# Reading a minibinder interface on a DUF98 protein

Our target is a DUF98 domain-containing protein from the Terrabacteria group, and the sequence shown may be a single domain of it. The site is mostly helical, combining a stretch near the start of this sequence with a few residues at its end.

Target sequence: MNVSHFFPETFVSLVKDMLTKTDGSTTKAIETLIGGKAEIEVFQQNNIDYDKLSPEEARLFQRDDDILFRTSSLKTGDDYLSYNYVYVKTNLLPPAIKQDLQEERLPIGKIIAELESRREIFSTGDCLGKHFTQLVPVSADRTYAFKKYQIISGRQCMFYVCELFDLEKICKLTAG

The binder has 66 residues and faces the site with two helices and nearby loops.

Starting binder: MKFVFGPDESFEESLEFWASRFEKFDDPEDLDEWEDEIELVAKYLAEFYGVDEEEALRRLREKVGL

Every structure and outcome here comes from computation rather than experiment. Each step makes one mutation in the current lead, meaning the best design so far.

## Step 1: F3W

F3, in the binder's opening loop, has no consistent contact with the target. Could F3W boost affinity?

Result: Yes, it is predicted to boost binding, and this variant becomes the current lead. W3 just grazes target A175, while binder V4 loses target P8 and binder E33 loses its salt bridge to target K28. These contacts do not explain the gain.

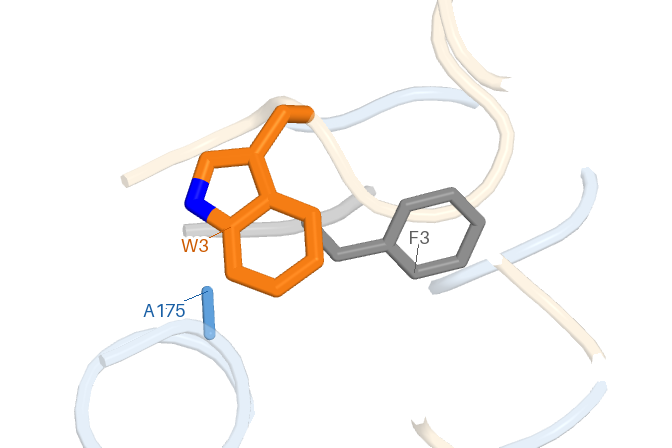
F3W beside target A175, with the old side chain gray, the new one orange and target residues blue. Throughout, dashed lines are the polar contacts of just the one model drawn; only those that persist from model to model count as bonds in the text.

## Step 2: W18M

W18, on the binder's first helix, rests against target F11, L14 and L33. How would you characterise the outcome of W18M?

Result: Predicted binding is impaired, so W18 stays. Methionine reaches only target L14, although binder E33 regains its salt bridge. The broad tryptophan ring probably spans this hydrophobic patch in a way a slender chain cannot.

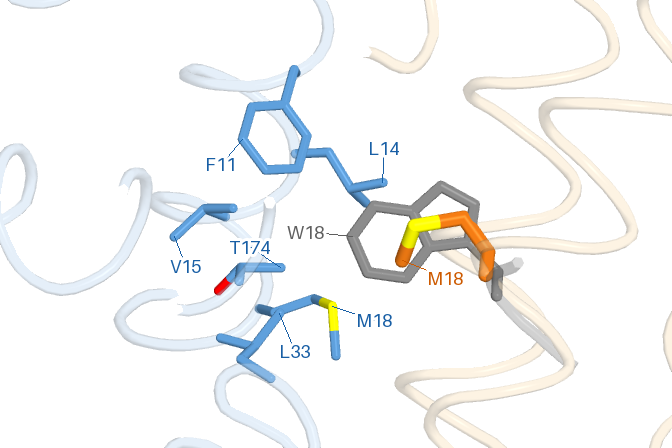
W18M with target F11, L14, V15, M18, L33 and T174.

## Step 3: Y44F

On the binder's second helix, Y44 lies against target T10, S13, L14 and D17, hydrogen bonding to D17 and the backbone of S13. Does Y44F weaken or strengthen binding?

Result: It weakens modelled binding, and we keep Y44. Phenylalanine touches target T10, F11 and L14 but makes neither hydrogen bond, and the binder's opening loop loses some packing. The tyrosine hydroxyl likely secures the ring at the polar edge of the patch.

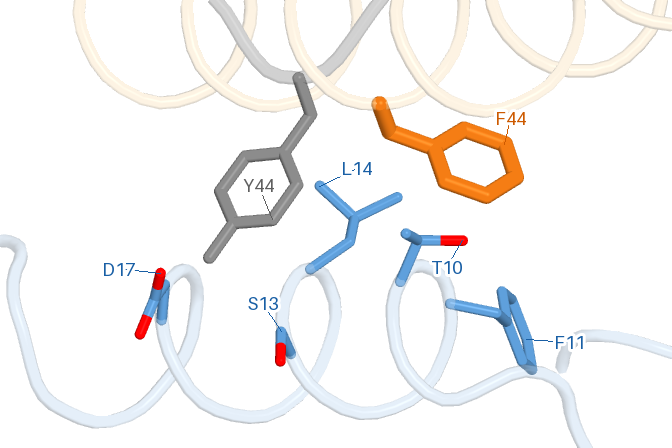
Y44F with target T10, F11, S13, L14 and D17.

## Step 4: F5K

Back in the opening loop, binder F5 nestles against target T10, F11 and L14. Is the F5K variant a stronger binder than the current lead?

Result: No, it is predicted to be weaker. K5 finds no lasting contact, binder F17 leaves target T174, and binder L40 leaves target L14. New contacts elsewhere apparently cannot make up for putting a charged chain beside a largely nonpolar surface.

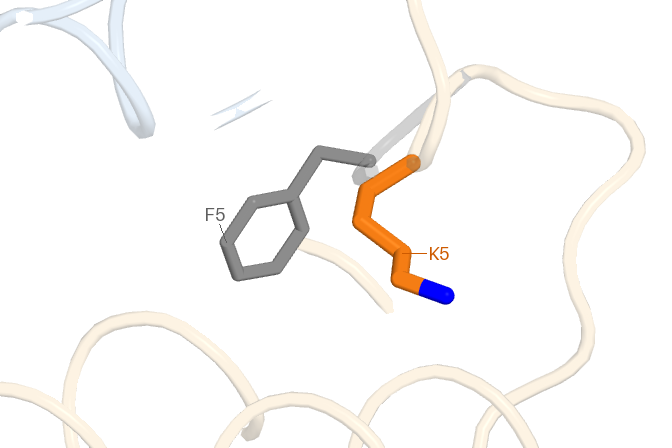
F5K, with the old binder laid onto the new pose and no target residue near enough to draw.

## Step 5: F5Q

The current lead still has F5 against target T10, F11 and L14. Does F5Q, which brings a neutral amide, undermine what the lead does well?

Result: Yes, it severely undermines predicted binding. Q5 also has no steady partner, and the same F17 and L40 contacts disappear. Since glutamine is uncharged, the shared problem is probably the missing hydrophobic ring.

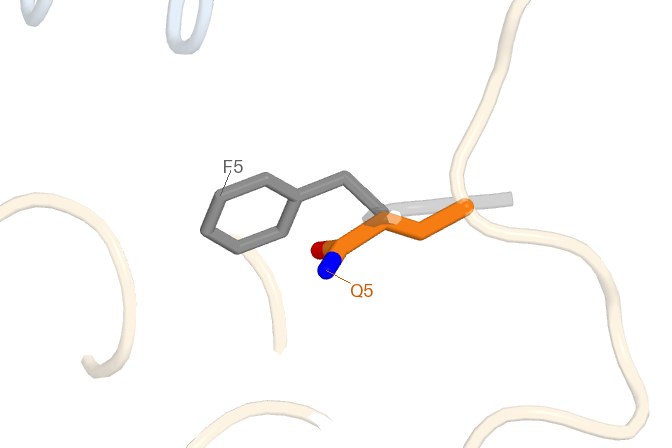
F5Q, with the old binder overlaid on the new pose and no target residue within drawing range.

## Step 6: L40H

L40, on the binder's second helix, sits against target L14, D17 and M18. What happens to binding if we go with L40H?

Result: Predicted binding gets far weaker, and the variant cannot be placed reliably on the target. We have no contacts to interpret, but a polar, rigid histidine ring plausibly fits poorly against target L14 and M18.

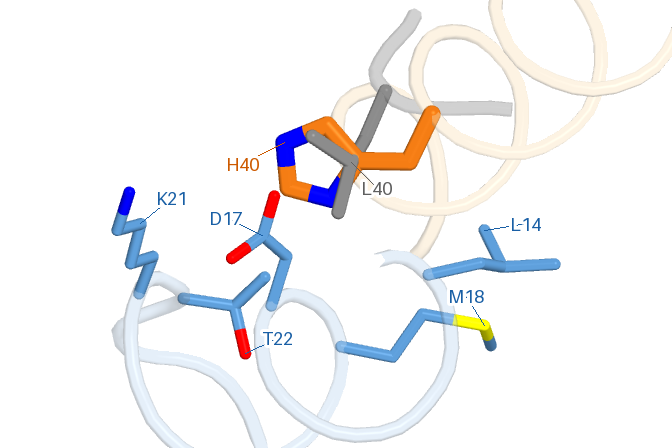
L40H with target L14, D17, M18, K21 and T22.

## Step 7: F48E

Further along that helix, binder F48 leans on target T10. Could F48E boost affinity?

Result: No, it is expected to reduce binding, so F48 remains. E48 hydrogen bonds to target T10, but binder F5 loses target T10 and L14, and binder L40 also loses L14. The new polar bond seems a poor trade for that packing.

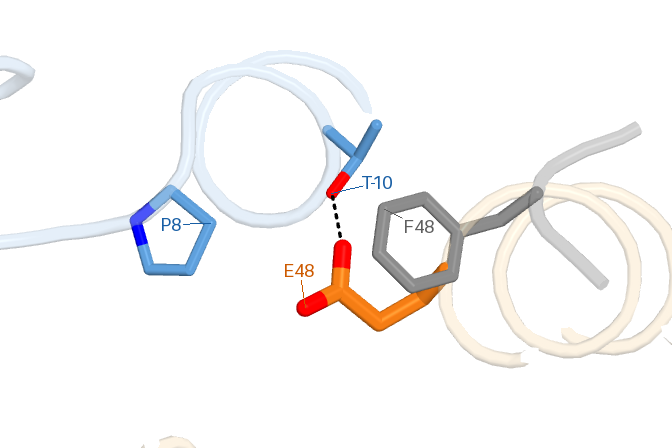
F48E with target P8 and T10.

## Step 8: F22N

F22, on the binder's first helix, touches target T32. How would you characterise binding after F22N?

Result: Computed binding is greatly impaired, and the variant's position on the target is uncertain. The T32 contact alone hardly explains so large an effect. The ring may also support the binder's fold, and asparagine is generally less comfortable in a helix.

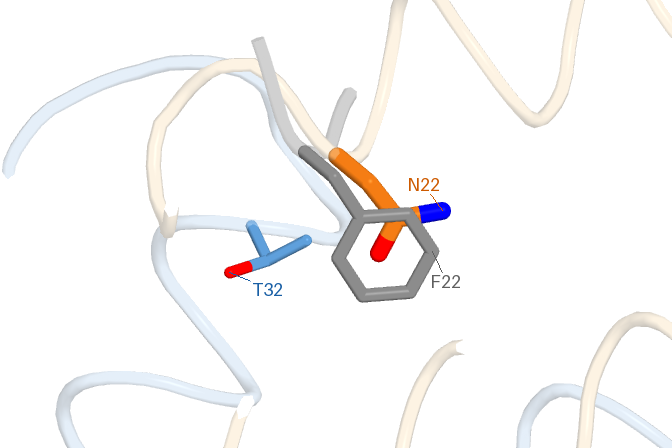
F22N near target T32, with the variant laid onto the earlier design's pose.

## Step 9: W34L

W34, on the binder's second helix, meets target K28 and A29. Does W34L weaken or strengthen binding?

Result: It strengthens predicted binding and joins F3W in the current lead. L34 touches only target K28, but binder E33 recovers its salt bridge to that lysine, and binder D36 now meets target T22. The smaller side chain may let the helix settle more snugly.

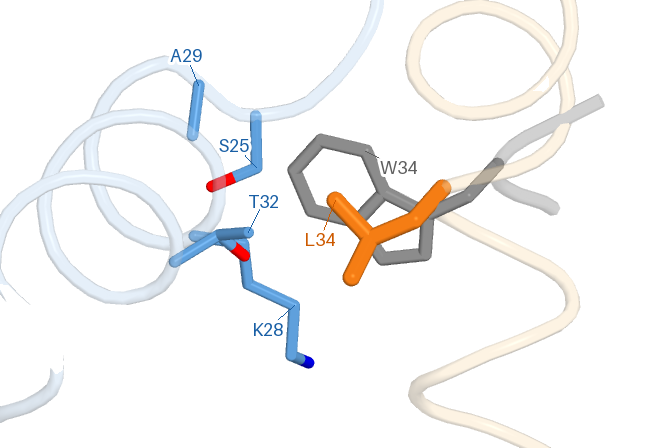
W34L with target S25, K28, A29 and T32.

## Step 10: Y44E

Binder Y44 still covers target T10, S13, L14 and D17, with its hydrogen bonds intact. Is the Y44E variant a stronger binder than the current lead?

Result: No, it is predicted to be much weaker, and no dependable bound arrangement emerges. Glutamate removes both the ring and the hydroxyl donor, and its negative charge would probably repel target D17.

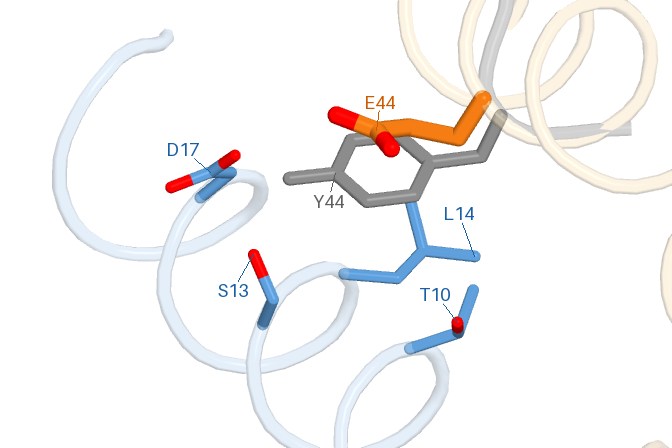
Y44E with target T10, S13, L14 and D17.

## Step 11: E37L

E37, on the binder's second helix, contacts target M18 and T22 and hydrogen bonds to the latter. Does E37L undermine the current lead?

Result: No, it keeps pace in predicted binding, though the lead retains E37. Leucine gives up the hydrogen bond, keeps both neighbours and adds target A29, while binder W18 and V41 reach target M18. Extra nonpolar contact may offset the lost bond.

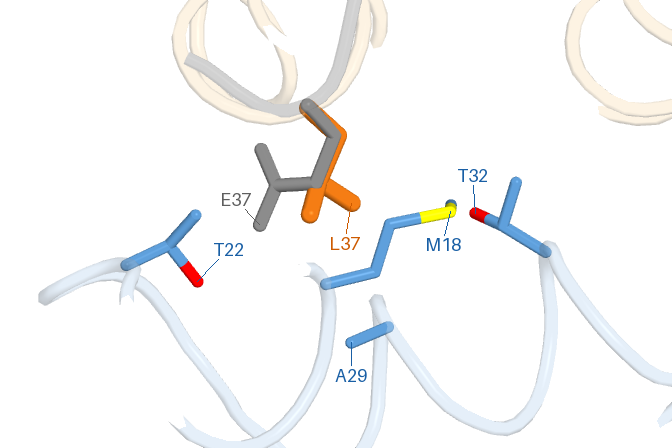
E37L with target M18, T22, A29 and T32.

## Step 12: F25L

In the loop between the two helices, binder F25 rests on target T32. What happens if we choose F25L?

Result: Modelled binding is roughly unchanged, and F25 stays. Leucine still touches T32, suggesting that a ring is optional here. Among the shifts elsewhere, binder D26 gains a salt bridge to target K37, and binder K24 stops packing against target G35.

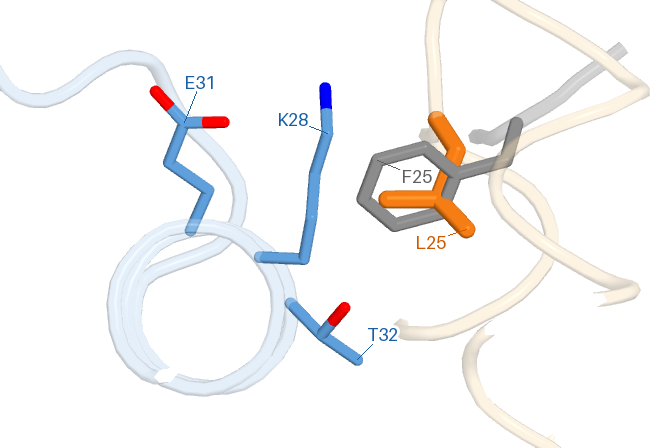
F25L with target K28, E31 and T32.

## Step 13: F48E

Binder F48 still lies against target T10, now in a lead carrying L34. Could F48E boost affinity in this setting?

Result: No, it again reduces predicted binding. E48 forms the same hydrogen bond, and binder F5 again loses target T10 and L14. The repetition suggests that F48 helps keep the opening loop in place.

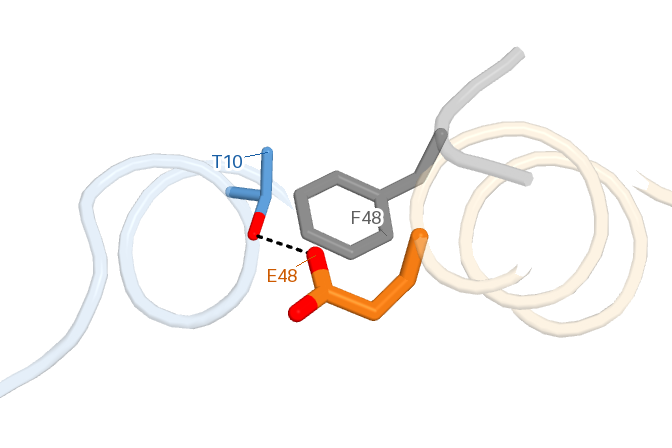
F48E beside target T10.

## Step 14: F22P

We return to binder F22, which meets target T32 from the first helix. How would you characterise the effect of F22P?

Result: Predicted binding is badly impaired, with no trustworthy placement of the binder. Proline lacks a backbone hydrogen bond donor and may distort the helix. Like asparagine, it also removes the large ring, so we cannot separate backbone effects from lost packing.

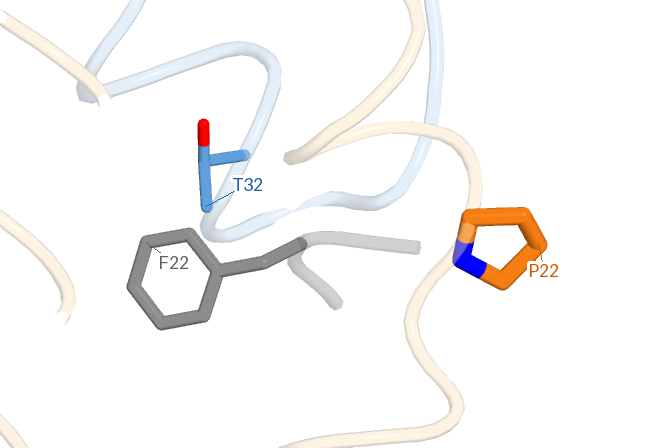
F22P near target T32, with the variant overlaid on the earlier design's pose.

## Step 15: F5T

Binder F5 continues to bridge target T10, F11 and L14. Does F5T, with its short branched side chain, weaken or strengthen binding?

Result: It sharply weakens computed binding. T5 touches only target F11, binder F17 and L40 lose contacts, and binder Y44 loses its bond to the backbone of target S13. Threonine is probably too small and polar to replace the ring.

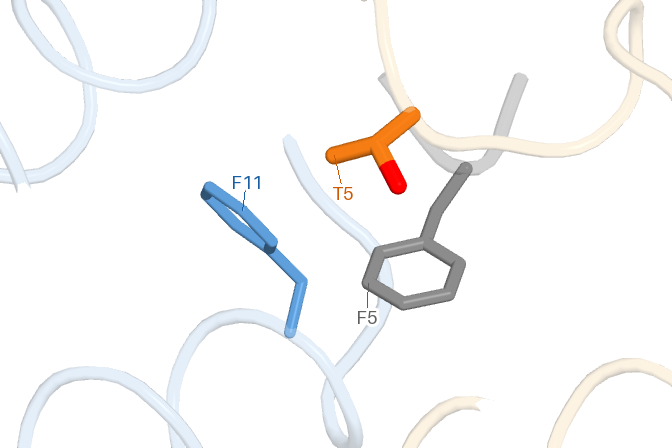
F5T near target F11, with the old binder laid onto the new pose.

## What this target wants from a binder

The best design overall carries F3W and W34L. It is predicted to bind better than the start, and its interface is modelled with confidence.

Final binder: MKWVFGPDESFEESLEFWASRFEKFDDPEDLDELEDEIELVAKYLAEFYGVDEEEALRRLREKVGL

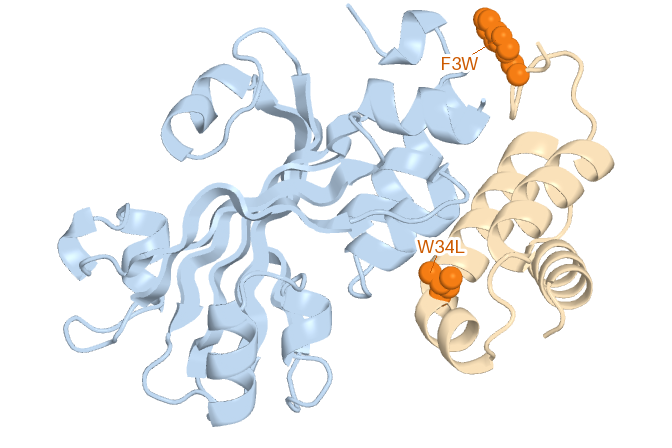
The final complex, with the target pale blue, the binder pale orange and the F3W and W34L side chains as orange spheres.

The predictions favor broad hydrophobic cover around target F11 and L14, supplied by aromatic rings at binder positions 5 and 18 and leucine at 40. At the edge of that patch, they favor tyrosine at 44, which both packs and hydrogen bonds to target S13 and D17, and phenylalanine over glutamate at 48.

Near target K28 and T32, they favor keeping binder F22 and using leucine rather than tryptophan at 34, with binder D30 and E33 forming salt bridges to K28. Tryptophan is preferred to phenylalanine at binder position 3 for unclear reasons, while positions 25 and 37 tolerate leucine without clear gain.

The changes to avoid, by these predictions, are polar or charged replacements at binder positions 5, 22, 40 and 48, proline at 22, a slimmer side chain at 18, and loss of the tyrosine at 44, especially to an acid facing target D17.